A proline flanked by valines sits in a hydrophobic loop of the target, a carboxypeptidase regulatory-like domain-containing protein from an Actinomycetes bacterium. The binder was a nanobody modelled against this loop. All structures and binding changes described here were computed, and none was observed in an experiment.

Target sequence: MRKVSLALAAALFLVSGAQATPVASGLHGIVTRGPIVPVCVAEQPCTAPAKNTTLLFSRNGQVIARTKTDLAGRYHLRLRPGTYGVSLTTRLRIGRGLEPDHVGVRAGHYARFDFSIDTGIR

Starting nanobody: QVQLVESGGGLVQAGGSLRLSCAASGSTSSLAYIGWYRQAPGKERELVAAIIIVLDRIYYADSVKGRFTISRDNAKNTVYLQMNSLKPEDTAVYYCAAYDLSSGRQYWGQGTQVTVSS

The predicted pose of the binder on its target:
């Protein structure tokens, strides 16, 4: 009884020690772009995945991390907790570009966060 | 990268006709649309006509329906705007525009002036 209790307690502490490996915080989600045509209709696509698109994450005016979307516009990355500016590697000449332009990362959370790119096509 | 070059603008009397051309070059296999905008002095740029490639549809602004026809010659990689029954209100700089899905960019030509005298 005492030996089994000590072994259980040790196993619980071992599991707690293994959880000392950080649960990485970060983000994942989808980036879309639109409009892709100047006239949108309800039953037909007006947006597309923003594929092969690089997102830049910055703090204090300095790029801290980057990620690139796949062919479905999906992205993921690990980031330390904090508030980041988010931007594209190239500026669009028209439209509002990437929205939102800031995101918060919480400790212990690998959260879904989606972005959109306003192309400015009207 | 896509380049668009307009031609065919000029001075014409009301009731007359013009045909604008937009020669497209570069990587044009993934355009979502190609079409024509116009901008008159002191006015916002407005869509006139477009070939919506991804929807296989053609769009015309209400102000030009029945008078303007957009068409495409794929062999020449050229889009045309046939403008008939021209009115002084059609006076503007006409711009060719296209959106490329591969690059995620909107491209513009430099514009061609159309002036319709009364």
């Amino acid at each position: 009884m005492r030996k089994v209790s000590l072994a259980l307690a040790a196993a619980l502490f071992l599991v707690s020690g293994a959880q000392a490996t950080p649960v990485a915080s970060g983000l994942h989600g989808i980036v879309t772009r639109g409009p892709i045509v100047p006239v949108c209709v309800a039953e037909q696509p007006c947006t597309a995945p923003a594929k092969n698109t690089t997102l830049l994450f910055s703090r204090n005016g300095q790029v801290i991390a980057r990620t690139k979307t796949d062919l479905a516009g999906r992205y993921h990355l690990r980031l330390r907790p904090g508030t980041y500016g988010v931007s594209l590697t190239t500026r669009l000449r028209i439209g509002r570009g990437l929205e939102p332009d800031h995101v918060g990362v919480r400790a212990g959370h690998y959260a879904r966060f989606d972005f959109s790119i306003d192309t400015g096509i009207r | 990268q896509v380049q668009l070059v307009e031609s065919g603008g000029g001075l014409v009397q009301a009731g007359g006709s013009l045909r604008l051309s937009c020669a497209a070059s570069g990587s044009t296999s993934s355009l979502a649309y190609i079409g024509w905008y116009r901008q008159a002095p002191g006015k916002e740029r407005e869509l006139v006509a477009a070939i919506i490639i991804v929807l296989d549809r053609i769009y015309y602004a209400d102000s030009v329906k029945g008078r303007f026809t957009i068409s495409r010659d794929n062999a020449k990689n050229t889009v045309y705007l046939q403008m008939n029954s021209l009115k002084p209100e059609d006076t503007a700089v006409y711009y060719c525009a296209a959106y490329d899905l591969s690059s995620g960019r909107q491209y513009w030509g430099q514009g061609t002036q159309v002036t319709v005298s009364s």

Residues are numbered sequentially along each chain, without an antibody numbering scheme. The proline, P38, lies in the target's I36–V41 stretch, which is followed by polar E43 and Q44. The site also includes R33 on a strand, K51 in a loop, and I121 and R122 at the C-terminus.

In the starting model, binder Y33, L47 and I52 surrounded target P38, while binder Y99 and L101 lay against target I36. Framework Y37 hydrogen-bonded to the backbone of target R122. Each mutant was compared with its parent, the best design up to that point, and all mutations were in the binder.

## Mutant 1

With A32L/A50P/Y59K/R105Y, predicted binding to the target got much worse. In the parent, A32 in CDR1 rested on target I36 and Y59 in CDR2 on target V39. Binder A50 had no stable contact, and R105 only grazed target T90.

The mutant could not be placed reliably on the target. Leucine may have crowded a space suited to alanine, or proline may have distorted the strand leading into CDR2, but the four mutations were not separated.

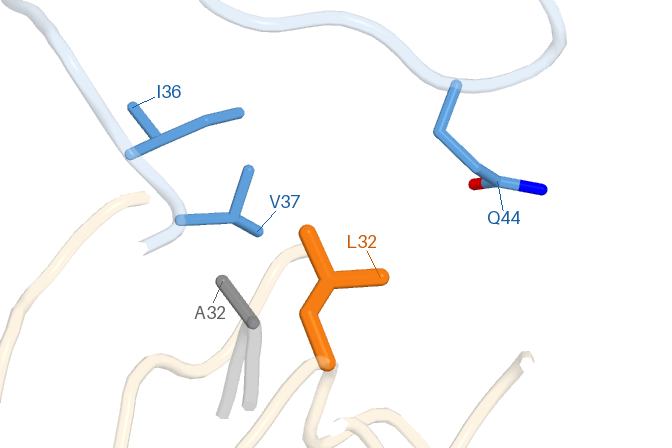
A32L beside target I36, V37 and Q44, with the old side chain in gray, the new one in orange and target residues in blue. The close-ups each come from a single predicted structure, whose polar contacts are dashed; the text goes by what most predictions agree on, which may be fewer bonds.

## Mutant 2

I52Y/L55I/S102A/Q106L probably left the binder holding the target more tightly, according to the model. In CDR2, I52 had touched target V37 and P38. Tyrosine kept both, extended to V39 and V41, and hydrogen-bonded to the V39 backbone. Binder I55 stayed against target Q44, and the unchanged binder R57 gained a salt bridge to target E43.

In CDR3, A102 brushed target R33, where serine had made no lasting contact, and L106 gave target I121 a nonpolar partner in place of glutamine. Tyrosine's broader coverage of the loop was a plausible contributor, though the gain belonged to the set. All four mutations were carried forward.

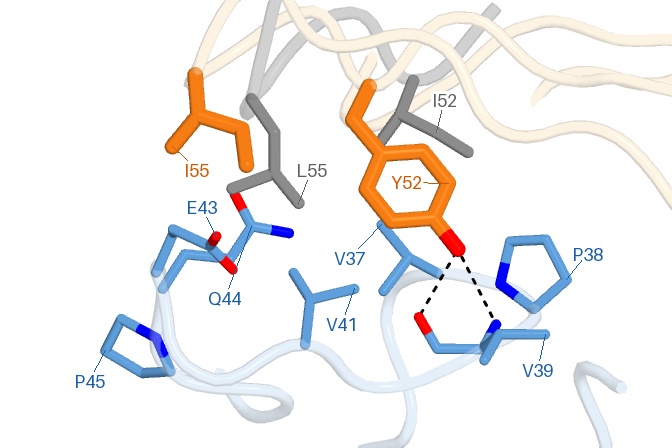
I52Y/L55I along target V37, P38, V39, V41, E43, Q44 and P45.

## Mutant 3

With Y52N in place, the binder was predicted to bind much more weakly. The parent's tyrosine had spanned target V37, P38, V39 and V41, whereas the mutant had no dependable bound arrangement. Asparagine can form hydrogen bonds, but it is short and polar, and probably could not cover these hydrophobic side chains. This single mutation tied the loss directly to binder position 52.

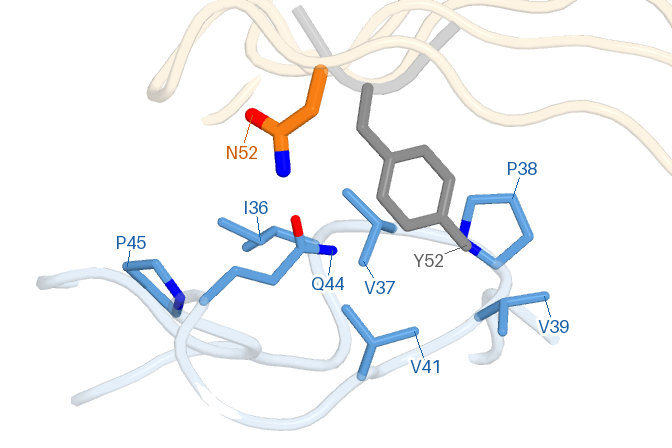
Y52N near target I36, V37, P38, V39, V41 and Q44.

## Mutant 4

Y52V/Y99F greatly weakened predicted binding. Binder V52 touched target V37 and Q44, giving up P38, V39, V41 and the backbone hydrogen bond. In CDR3, F99 retained target I36 and I121 but lost T119.

Valine was nonpolar but probably too short to replace the ring. The missing hydroxyl at position 99 may also have mattered, and the parent stayed in place.

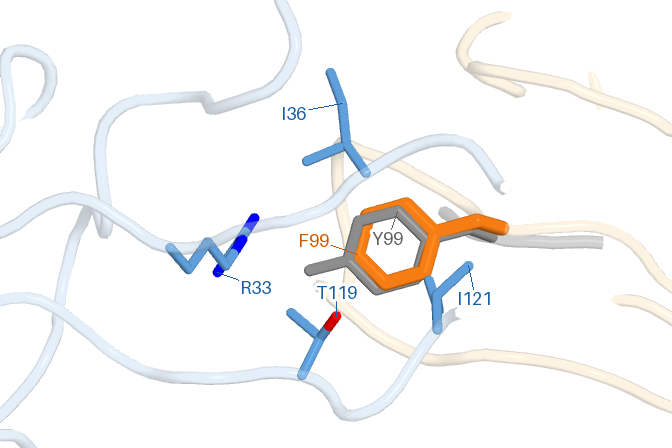
Y99F among target R33, I36, T119 and I121.

## Mutant 5

Under Y33M/Y59M, computed affinity fell sharply. Binder Y33 had bridged target V37, P38 and I121, and binder Y59 had covered target V39. The model found no convincing complex for the mutant. Methionine preserves hydrophobicity but replaces a flat, rigid ring with a flexible chain, so shape may have mattered at one or both positions.

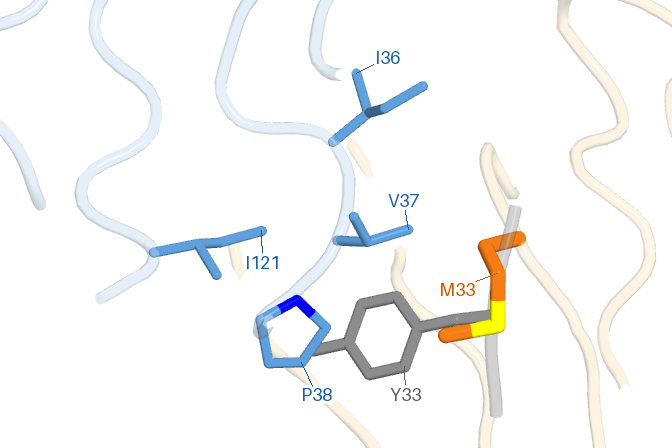
Y33M beside target I36, V37, P38 and I121.

## Mutant 6

Carrying Y52W/R57I/Y59W/S103G, the binder was predicted to bind far worse than the parent. Binder Y52 and Y59 had flanked the hydrophobic loop, R57 had paired with target E43, and S103 had skimmed target R33.

The mutant's placement was too uncertain to assign new contacts. The tryptophans may have been too bulky together around target V39, and isoleucine could not supply the charge for a salt bridge.

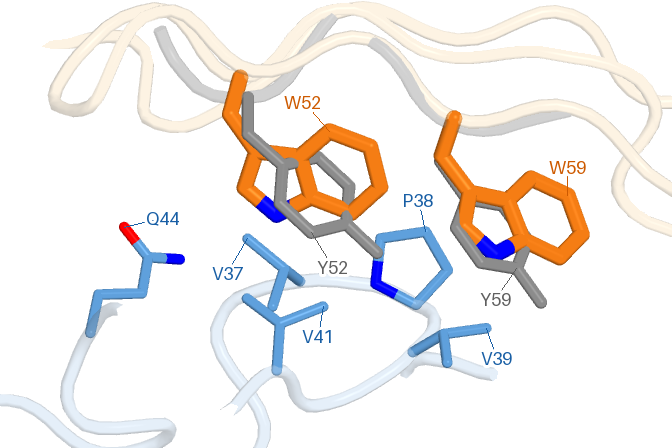
Y52W/Y59W overlaid on the parent's pose, with target V37, P38, V39, V41 and Q44.

## Mutant 7

For R57L/Y59M/Y99F/G104D, modelled binding got much worse. Binder L57 traded the salt bridge with target E43 for contact with V41, while M59 stayed on target V39. Binder F99 kept target I36 and I121 and exchanged T119 for R33. Binder D104 lay against target R33 and formed a salt bridge with it, where glycine had hardly made contact.

The new charge pair was not enough to rescue the combination. Losing the E43 pairing, the ring at 59 or the hydroxyl at 99 could each have contributed.

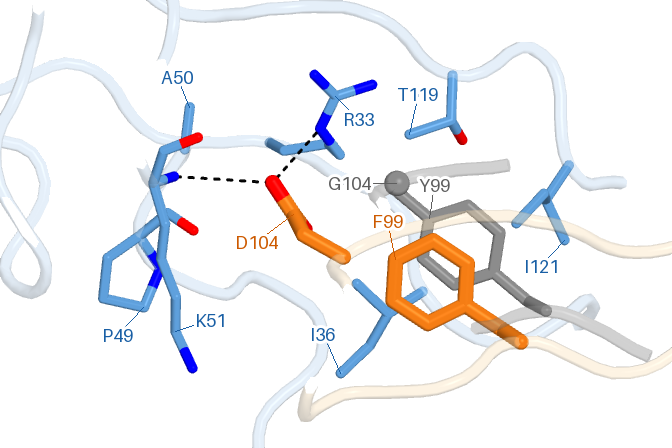
Y99F/G104D with target R33, I36, P49, A50, K51, T119 and I121.

## Mutant 8

Y33F/Y99Q/L101Y/S103G probably left the binder far less tightly bound, by the model's estimate. In the parent, binder Y33 and Y99 shared target I121, and Y99 and L101 shared target I36. The L101 backbone hydrogen-bonded to target R33, which binder S103 touched lightly.

No trustworthy pose emerged. Removing the ring at 99 while enlarging 101 may have spoiled the fit of CDR3 around target I36, but no individual mutation could be blamed.

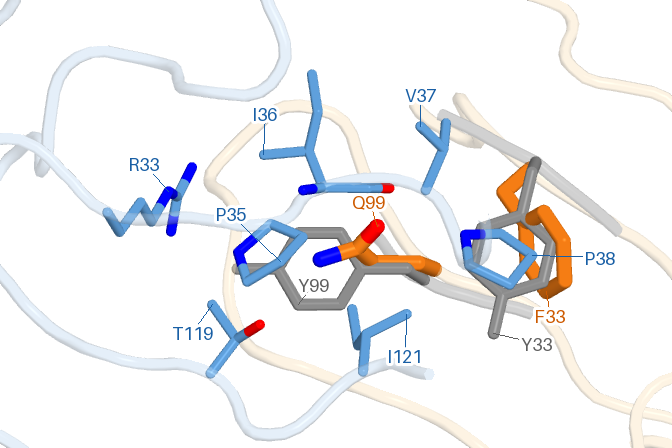
Y99Q/Y33F superimposed on the parent's pose, near target R33, I36, V37, P38 and I121.

## Mutant 9

With G104Q in place, the binder was predicted to bind better. Glycine at this CDR3 position had only grazed target R33. Glutamine lay against target R33 and K51 and hydrogen-bonded to the K51 backbone. Its own backbone formed a hydrogen bond to R33, while that of binder L101 lost one.

A long, neutral side chain can rest along the aliphatic parts of arginine and lysine while offering an amide for hydrogen bonding. That probably explained the gain from this lone mutation, which joined the parent.

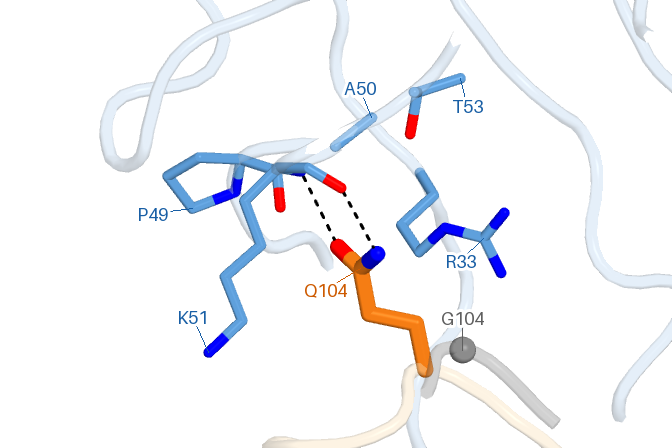
G104Q beside target R33, P49, A50, K51 and T53.

## Mutant 10

Y33F/Y99H strengthened predicted binding. Binder F33 kept the tyrosine's contacts with target V37, P38 and I121, suggesting that the ring was sufficient for this nonpolar patch. Binder Y99 had by now been hydrogen-bonding to target R33 and touching I36 and I121. Histidine preserved all of this and added a hydrogen bond to the I36 backbone.

A compact ring with polar nitrogens appeared to suit the boundary between a charged residue and a hydrophobic loop. The mutations were not tested singly, and both were carried forward.

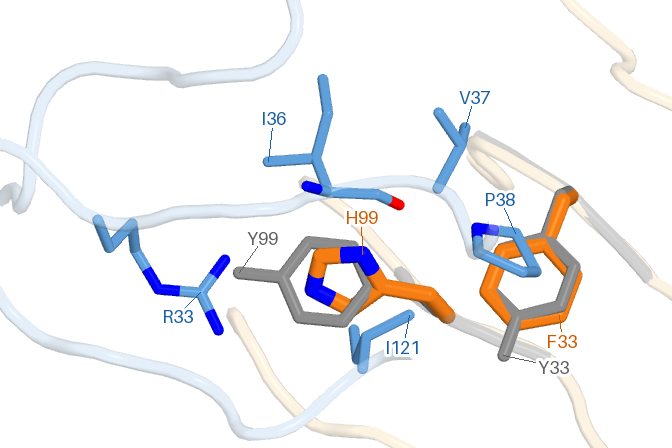
Y33F/Y99H with target R33, I36, V37, P38 and I121.

## Mutant 11

Under Y52I/I55R/Y59R/L106M, predicted affinity dropped steeply. Binder I52 touched target V37, P38 and V39 but lost V41 and the backbone hydrogen bond. Binder R55 stayed on target Q44 and added hydrogen bonds to it and to the P45 backbone. Binder R59 remained on target V39 and bonded to the backbones of P38 and R122. Binder M106 kept target I121, while R57 lost its salt bridge to E43.

The added hydrogen bonds did not translate into a gain. Arginines on both sides of binder R57 may have brought charge repulsion and a cost for shedding water.

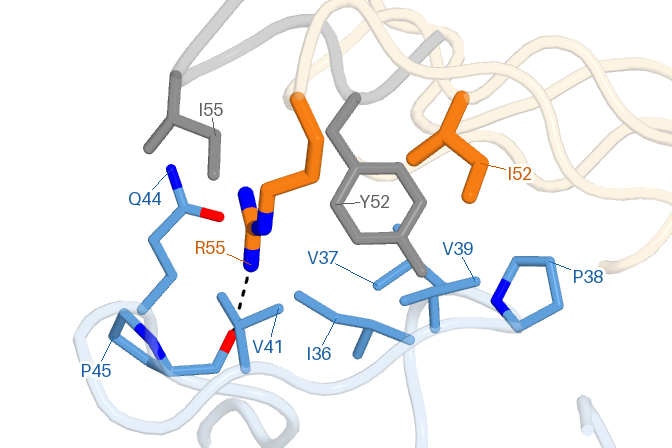
Y52I/I55R along target I36, V37, P38, V39, V41, Q44 and P45.

## Mutant 12

Carrying F33Y/H99R, the binder was expected to bind far worse than the parent. Binder F33 had covered target V37, P38 and I121, and H99 had hydrogen-bonded to target R33 and the I36 backbone. The mutant did not settle into a credible complex.

Tyrosine at 33 had been accommodated in earlier parents, making H99R the likelier cause. It would have put a long, positive side chain next to target R33.

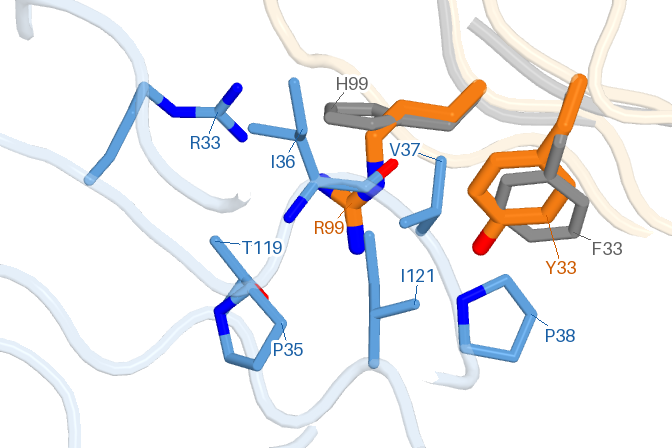
H99R/F33Y laid onto the parent's pose, with target R33, I36, V37, P38 and I121.

## Mutant 13

With Y59F, predicted binding stayed about where it was. The binder's tyrosine had rested on target V39, which phenylalanine touched only lightly. Neither the hydroxyl nor close contact there appeared essential, at least with a ring retained. The parent kept Y59.

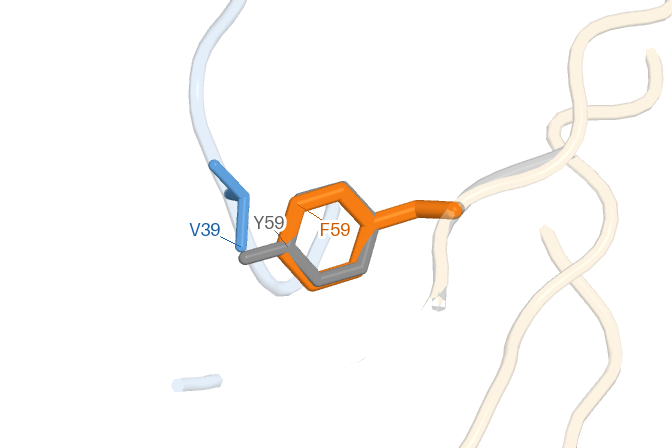
Y59F next to target V39.

## Mutant 14

Y52I/I55Q probably left the binder about as tightly bound in the model. Binder I52 retained only target V37, losing P38, V41 and the hydrogen bond to the V39 backbone. The salt bridge from binder R57 to target E43 also disappeared. Binder Q55 stayed against target Q44 and added a hydrogen bond to the P45 backbone.

Glutamine may have compensated at this polar edge, but the contacts did not fully explain the even result. The parent was retained.

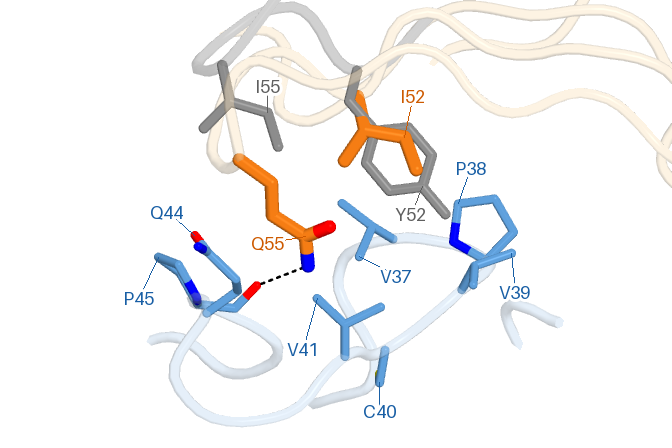
Y52I/I55Q with target V37, P38, V39, V41, Q44 and P45.

## Mutant 15

With Y52I/Q104G in place, predicted binding was much weaker. Binder I52 touched target V37 and P38 but lost V41 and the bond to the V39 backbone. Binder G104 kept its backbone hydrogen bond to target R33, while losing the packing against R33 and all contact with K51.

This agreed with the earlier benefit of G104Q and suggested that the glutamine side chain mattered. The smaller residue at 52 may have added to the loss.

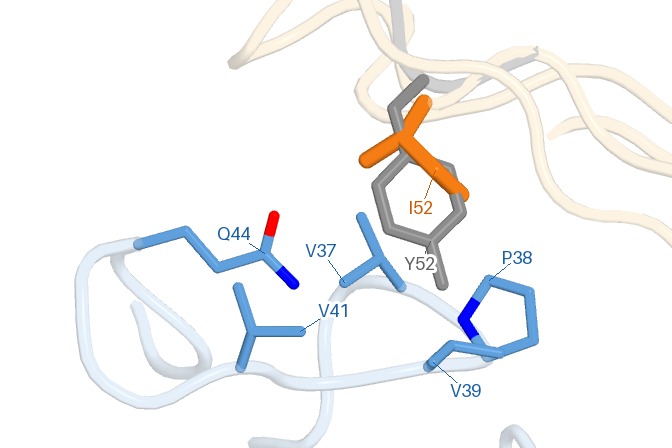
Y52I near target V37, P38, V39, V41 and Q44.

## Mutant 16

Q104D/L106K severely weakened predicted binding. Binder Q104 had linked target R33 and K51, and L106 had rested on target I121. The mutant's position on the target could not be resolved with confidence. Aspartate is shorter than glutamine and cannot donate the same hydrogen bond, while lysine would have brought charge to a hydrophobic contact. Either could have been responsible.

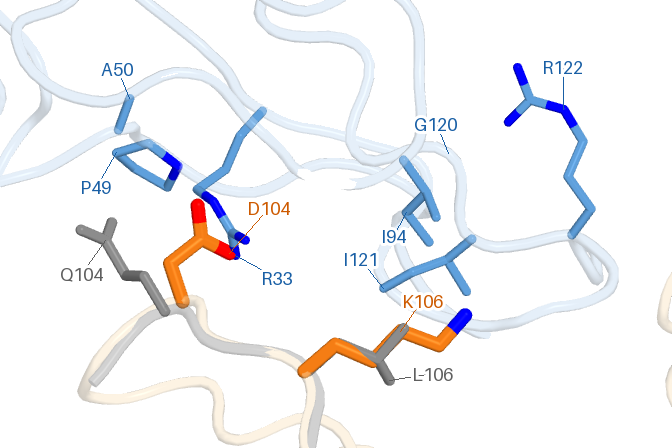
Q104D/L106K overlaid on the parent's pose, with target R33, P49, A50, I94, I121 and R122.

## What the target favored

The best design was mutant 10, which carried Y33F/I52Y/L55I/Y99H/S102A/G104Q/Q106L relative to the start. It had a confidently modelled interface and was predicted to bind far better than the starting nanobody.

Final sequence: QVQLVESGGGLVQAGGSLRLSCAASGSTSSLAFIGWYRQAPGKERELVAAIYIVIDRIYYADSVKGRFTISRDNAKNTVYLQMNSLKPEDTAVYYCAAHDLASQRLYWGQGTQVTVSS

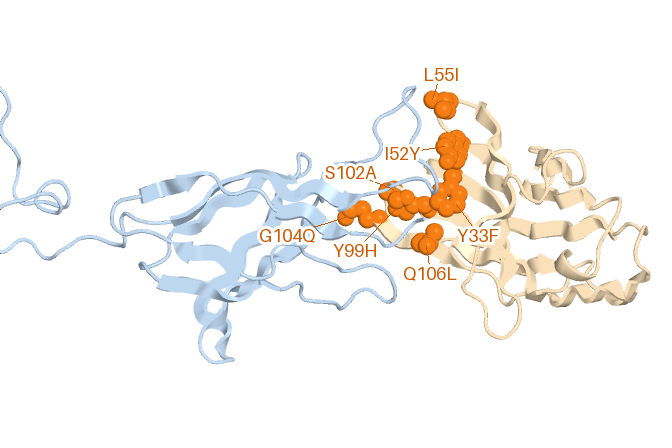
The final complex, with the target in pale blue, the binder in pale orange and side chains that differ from the start as orange spheres.

The predictions favored broad nonpolar cover over the target's I36–V41 loop and I121. Binder F33 and Y52 supplied rings, supported by L47 on target P38, L101 on I36 and L106 on I121. Tyrosine at 52 also reached the target's backbone, although isoleucine was tolerated alongside Q55. Either tyrosine or phenylalanine served at binder position 59.

Around that core, the predictions favored neutral polar groups facing the target's basic residues. Binder Q104, against target R33 and K51, gave the only gain isolated to one mutation, and H99 linked target R33 to the I36 backbone. The best design also kept binder Y37 bonded to the target R122 backbone and R57 paired with E43, though that salt bridge was not indispensable.

The clearest thing to avoid was a short polar residue such as asparagine at binder position 52. Evidence from combined mutations also argued against valine or tryptophan there, methionine at 33 or 59, aspartate at 104, and added positive charge at 55, 59, 99 or 106. Overall, the predictions favored a fitted hydrophobic core edged with neutral hydrogen-bonding groups over additional charge.